Side-chain replacements in a minibinder against an HTH marR-type domain-containing protein

Target, an HTH marR-type domain-containing protein: MKDIAEGRFGLYISVINRAAQSFFYHRLKGLGIGPGQQAYLLSLMPGETIVQEELAKRLRVDRGNVTRAVQALESAGFISRSRSHTDRRAWNITLTEQGIRTRGVVETIARQWIEKLRNPLSDQEWNTLEQTLQTIAESLDGTQEEYHD

Starting binder: SEEERERLVREIVRSSLDYIRERVRFGITLEEAERIFRSAKRYFRERFEDSEAIEEFYREMREIIREVRRRAAAQ

Every structure and binding outcome described here is a computational prediction rather than a measurement.

1. Problem: Is predicted binding impaired by Phe26Tyr + Tyr43His + Arg47Leu in the starting binder? Solution: Yes, severely, and the start remains the parent sequence. Binder Phe26 originally rests against target Glu130 and Gln134, Tyr43 hydrogen-bonds to the backbone of target Pro46, and Arg47 only grazes the target. The variant cannot be placed reliably, so no single replacement can be blamed.

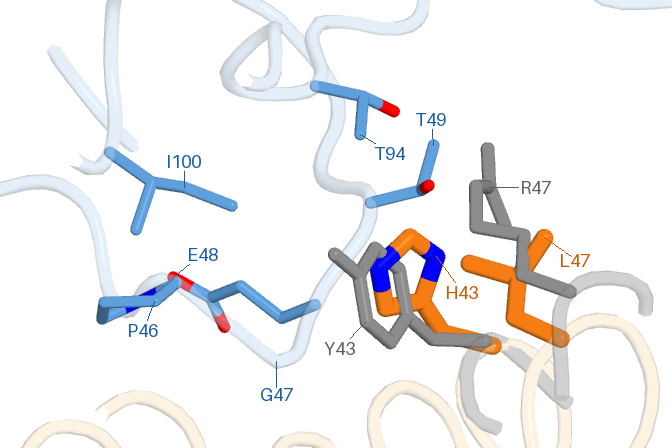
Tyr43His + Arg47Leu overlaid on the parent pose near target Pro46, Thr49 and Thr94, with old side chains gray, new ones orange and target residues blue. The close-ups each come from a single predicted structure, whose polar contacts are dashed; the text goes by what most predictions agree on, which may be fewer bonds.

2. Problem: What does Ser16Ala + Asp18Arg + Ile36Leu do to the modelled strength of the complex? Solution: It strengthens it, and all three replacements enter the parent sequence. Binder Asp18 faces a like charge in target Glu107, whereas Arg18 forms a salt bridge there, taking over from binder Arg14 despite nearby target Arg111. Ala16 gives up a hydrogen bond to target Gly47 but still touches target Met45, and Leu36 reaches target Glu48 as well as Met45. Charge reversal plausibly helps, though this step does not isolate it.

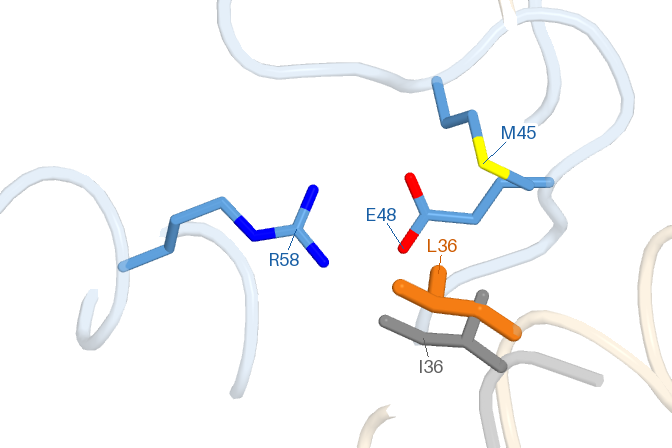
Ile36Leu beside target Met45, Glu48 and Arg58.

3. Problem: What is the computed verdict on Ala16Leu + Glu22Ala + Tyr43Arg? Solution: Highly detrimental, with no dependable bound structure. Removing binder Glu22 should ease repulsion from target Glu130, but leucine may crowd target Met45, and arginine may not reproduce the packing of Tyr43 against target Gly47 and Thr94. The parent sequence stays.

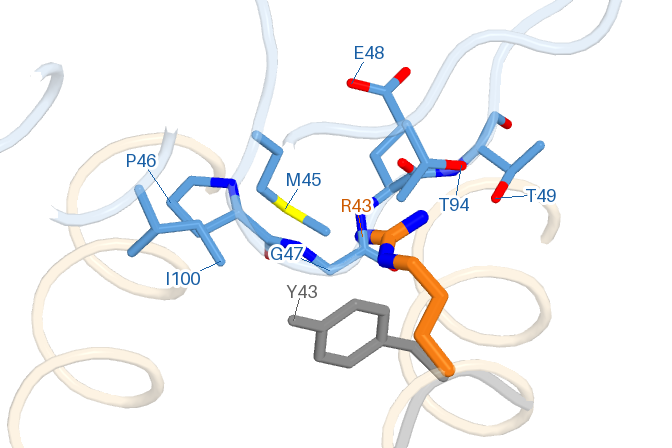
Tyr43Arg overlaid on the parent pose near target Gly47 and Thr94.

4. Problem: Is predicted binding impaired by Arg18Pro + Ser39Arg + Ala40Lys? Solution: Yes, greatly, and the set is dropped. In the parent, Arg18 pairs with target Glu107, Ser39 hydrogen-bonds to the backbone of target Thr49, and Ala40 scarcely meets the target. The variant's placement is uncertain; proline may disrupt the first helix, and the long cationic side chains may not fit.

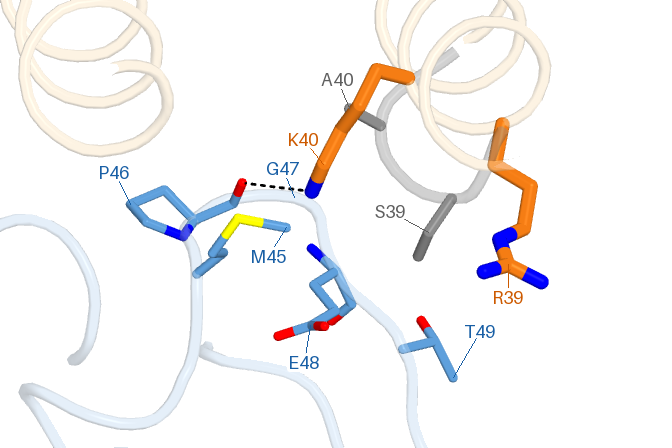
Ser39Arg + Ala40Lys beside target Met45, Gly47 and Thr49.

5. Problem: What does Glu11Leu do to the expected strength of the complex? Solution: It strengthens it, and Leu11 is carried forward. Binder Glu11 has no lasting target contact, while leucine lies against target Ile100 and Arg101. A nonpolar side chain probably suits this patch because it can cover both the isoleucine and the hydrocarbon stem of the arginine.

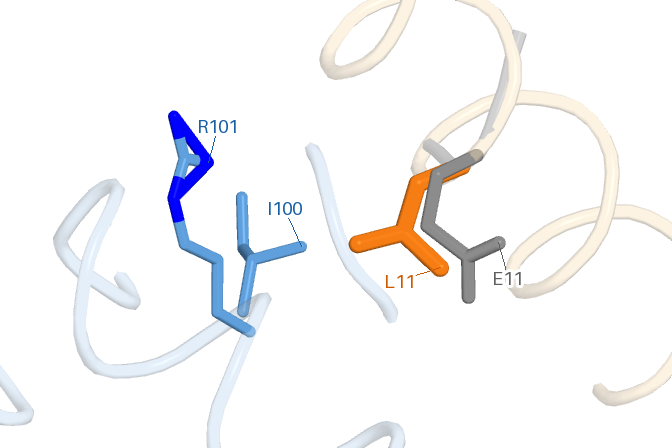
Glu11Leu beside target Ile100 and Arg101.

6. Problem: What is the predicted verdict on Leu8Phe + Ser15Gln? Solution: Beneficial, and both join the parent sequence. Binder Leu8 touches target Glu97, whereas the broader Phe8 also covers target Ile100 and Arg101, as binder Leu11 loses its Ile100 contact. Gln15 keeps serine's packing against target Pro46 and adds hydrogen bonds to target Arg103 and the Ile100 backbone. Greater reach at either position, or both, could explain the gain.

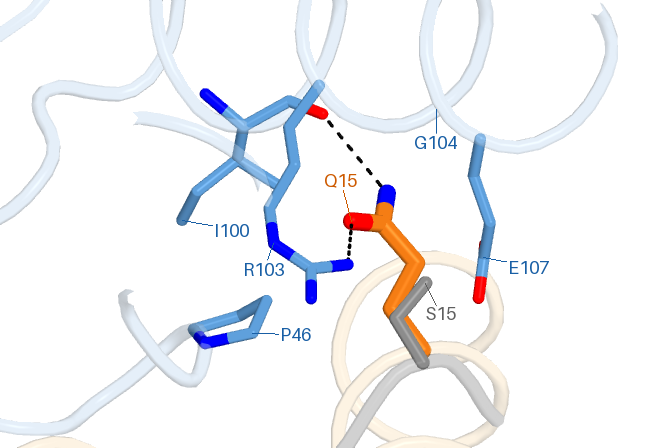
Ser15Gln among target Pro46, Ile100 and Arg103.

7. Problem: Is modelled binding impaired by Glu32Val? Solution: Yes, so Glu32 stays. This binder glutamate forms a salt bridge with target Arg58 while lying near the like-charged target Glu48. Valine makes no persistent contact, and binder Arg35 loses its hydrogen bond to the backbone of target Thr49. The lost attractions apparently outweigh any relief from repulsion.

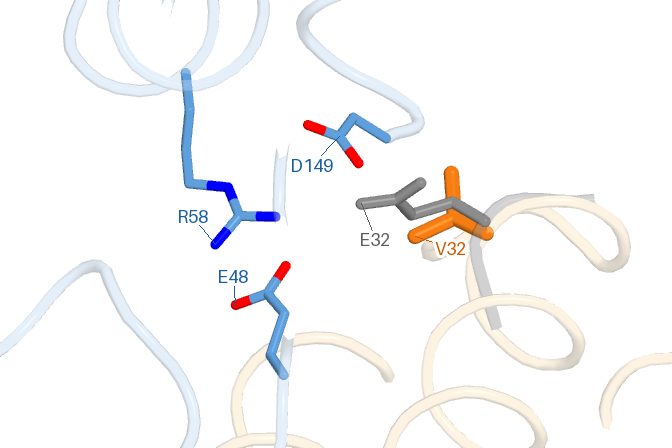
Glu32Val near target Glu48 and Arg58.

8. Problem: What does Phe26His do to the computed strength of the complex? Solution: Nothing notable, and Phe26 is retained. Histidine preserves the packing and the hydrogen bond from its own backbone to target Gln134, while exchanging packing against target Glu130 for a hydrogen bond. The trade appears roughly even.

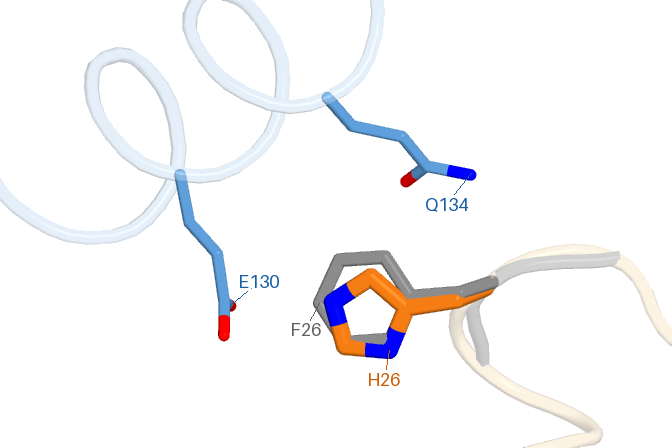
Phe26His beside target Glu130 and Gln134.

9. Problem: What is the modelled verdict on Ala16Tyr? Solution: Strongly detrimental, so alanine stays. Tyrosine still touches target Met45, but the binder shifts, and its Tyr19 loses a hydrogen bond to the backbone of target Ser43, along with packing against target Ser43 and Leu44. The ring seems too large to fit without displacing neighbouring contacts.

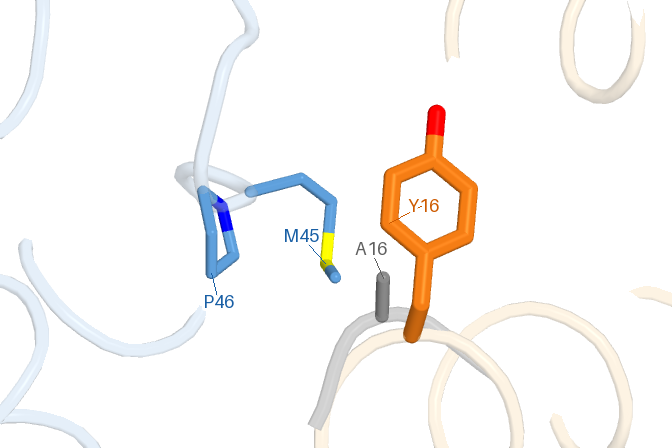
Ala16Tyr beside target Met45 and Pro46.

10. Problem: Is predicted binding impaired by Ala16Pro? Solution: Yes, severely, and the replacement is discarded. Binder Ala16 sits against target Met45, while the proline variant has no trustworthy placement. Proline is compact but lacks the backbone amide hydrogen that a helix relies on, so distortion of the first helix is a likely cause.

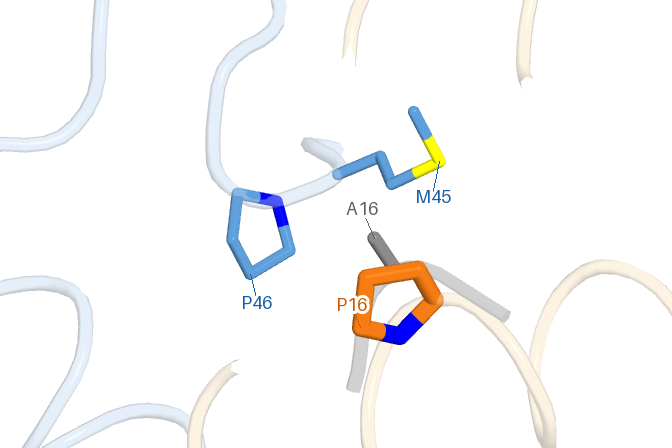
Ala16Pro beside target Met45 and Pro46.

11. Problem: What does Leu36Tyr do to the expected strength of the complex? Solution: It weakens it greatly, and Leu36 stays. Tyrosine retains contact with target Met45 and Glu48 and adds a hydrogen bond to the backbone of target Pro46. However, binder Ala16 loses target Met45, and binder Tyr19 loses target Leu44. The added bulk probably costs more in surrounding packing than the new bond repays.

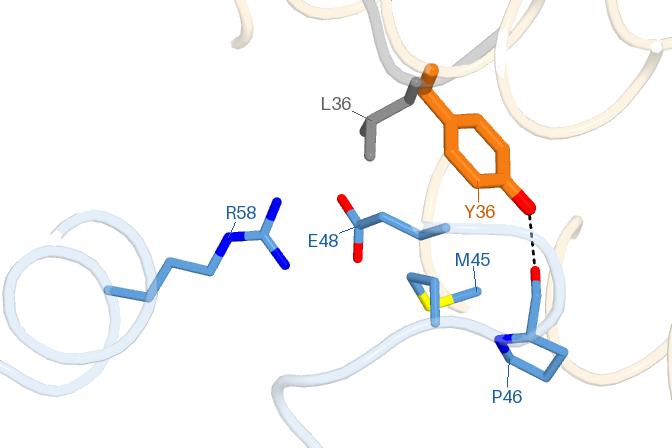
Leu36Tyr among target Met45, Pro46 and Glu48.

12. Problem: What is the computed verdict on Leu11Phe? Solution: Neutral, so the parent sequence keeps leucine. The ring adds target Ile100 to the existing contact with target Arg101, but binder Gln15 stops packing against target Arg103. Gain and loss may cancel.

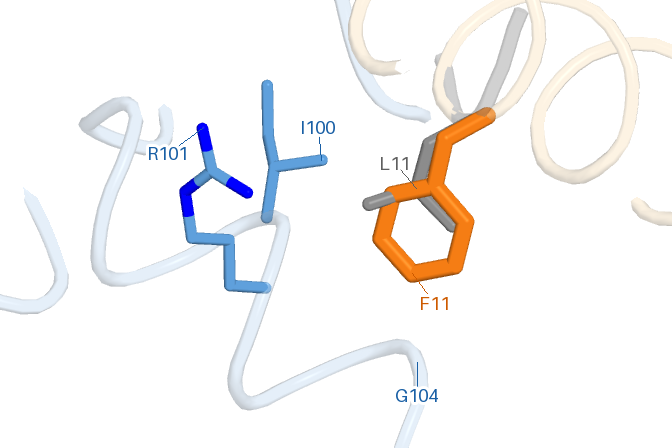
Leu11Phe beside target Ile100, Arg101 and Gly104.

13. Problem: Is modelled binding impaired by Leu11Phe + Leu36Glu? Solution: Yes, drastically; no convincing complex emerges, and neither is kept. Since Leu11Phe alone is neutral in step 12, Leu36Glu is the likely cause. It would put a charge where binder Leu36 covers the nonpolar target Met45, right beside the negative target Glu48.

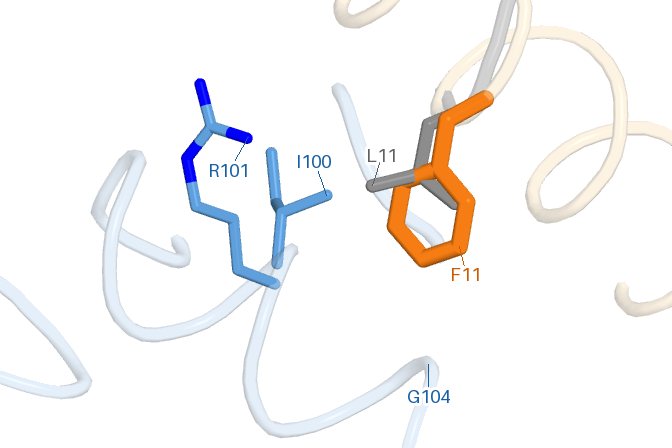
Leu11Phe overlaid on the parent pose near target Ile100 and Arg101.

14. Problem: What does Leu11Met + Phe26Asn + Arg35Trp do to the predicted strength of the complex? Solution: It weakens it sharply, leaving the parent sequence unchanged. Binder Arg35 forms a salt bridge with target Glu48 that tryptophan cannot supply. Packing by Leu11 against target Arg101 and by Phe26 against target Glu130 and Gln134 may also suffer. With no reliable structure for the variant, the cause stays open.

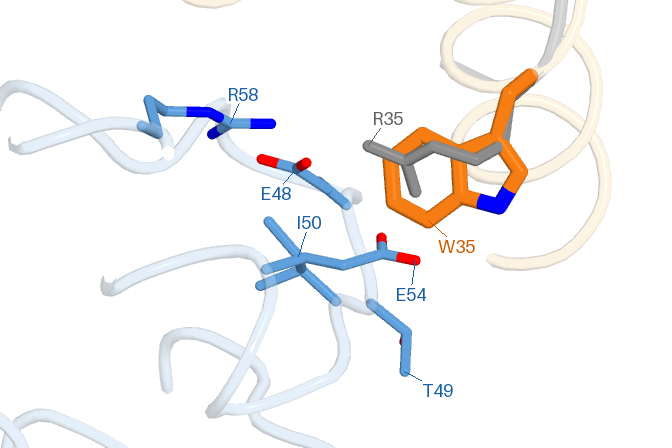
Arg35Trp overlaid on the parent pose near target Glu48, Thr49 and Arg58.

15. Problem: What is the modelled verdict on Phe8His + Arg18Gln? Solution: Detrimental, and neither is adopted. His8 holds target Glu97 and Ile100 but loses target Arg101, while Gln18 merely brushes target Glu107, the former salt-bridge partner. Binder Arg5 also loses its salt bridge with target Glu97. Reduced packing and charge pairing may both contribute.

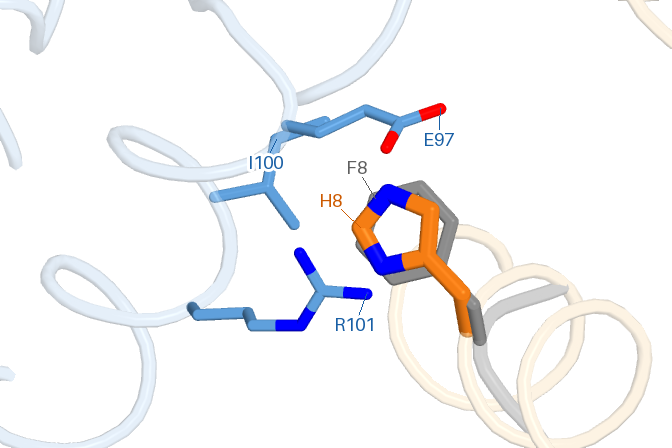
Phe8His beside target Glu97, Ile100 and Arg101.

16. Problem: Is computed binding impaired by Phe8Gln + Phe26Ser + Arg35Tyr? Solution: Yes, heavily, and the parent sequence stands. This step removes the binder rings lying against target Ile100 and Gln134, together with the charge paired with target Glu48. Those losses may add up, but the variant's position is too uncertain to read new contacts.

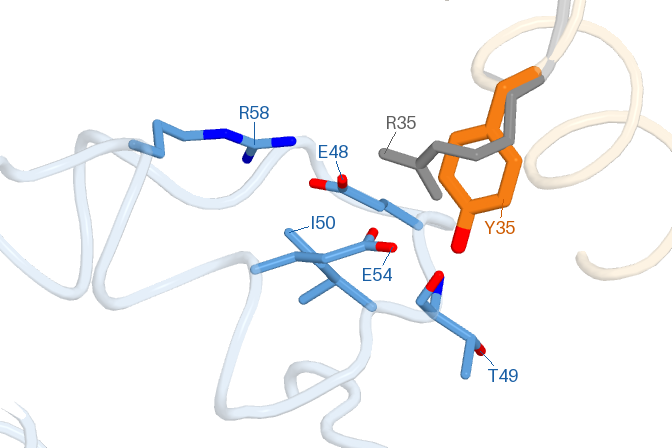
Arg35Tyr overlaid on the parent pose near target Glu48, Thr49 and Arg58.

17. Problem: What does Phe8Glu + Phe26Glu do to the expected strength of the complex? Solution: It weakens it greatly, and both are set aside. Glu8 loses target Ile100 and Arg101 and meets a like charge in target Glu97, whose salt bridge with binder Arg5 disappears. Glu26 keeps only its backbone hydrogen bond to target Gln134. Lost ring packing and added repulsion probably act together.

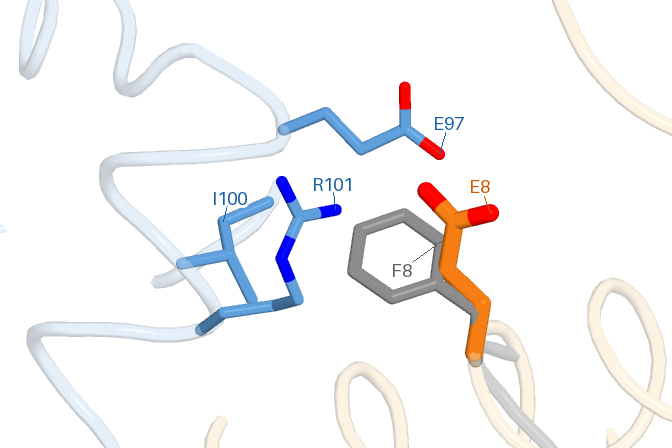
Phe8Glu beside target Glu97, Ile100 and Arg101.

The best design comes from step 6, carries Leu8Phe + Glu11Leu + Ser15Gln + Ser16Ala + Asp18Arg + Ile36Leu, and is predicted to bind far better than the start, with a confidently modelled interface.

Final binder: SEEERERFVRLIVRQALRYIRERVRFGITLEEAERLFRSAKRYFRERFEDSEAIEEFYREMREIIREVRRRAAAQ

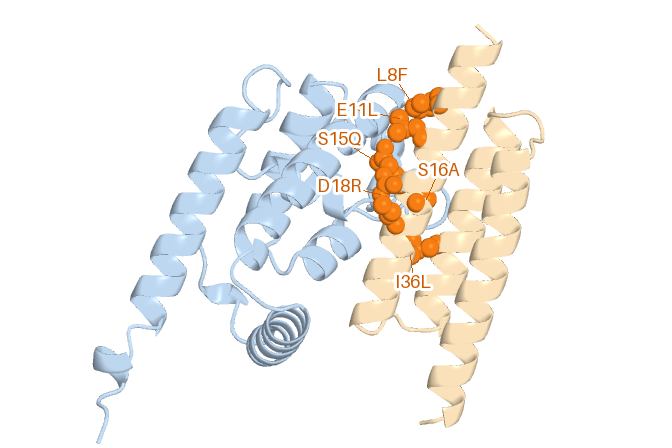
The final complex, with the target pale blue, the binder pale orange and side chains that differ from the start as orange spheres.

For this target, the predictions favor nonpolar cover over its Ile100 and Arg101, from phenylalanine at binder position 8 and leucine or phenylalanine at 11. Around target Met45, they favor a small alanine at 16 and a moderately sized leucine at 36, leaving binder Tyr19 seated against the target. At 26, either phenylalanine or histidine serves beside target Gln134.

The favored polar contacts join binder Gln15 to target Arg103, binder Arg18 to target Glu107, binder Glu32 to target Arg58, and binder Arg35 to target Glu48, although of these only Glu32 is tested alone. The predictions argue against tyrosine at 16 or 36, proline within the first helix, and glutamate in place of the nonpolar packing residues. Binder Ser39 and Tyr43 change only within combinations that fare badly, so keeping them is the cautious choice.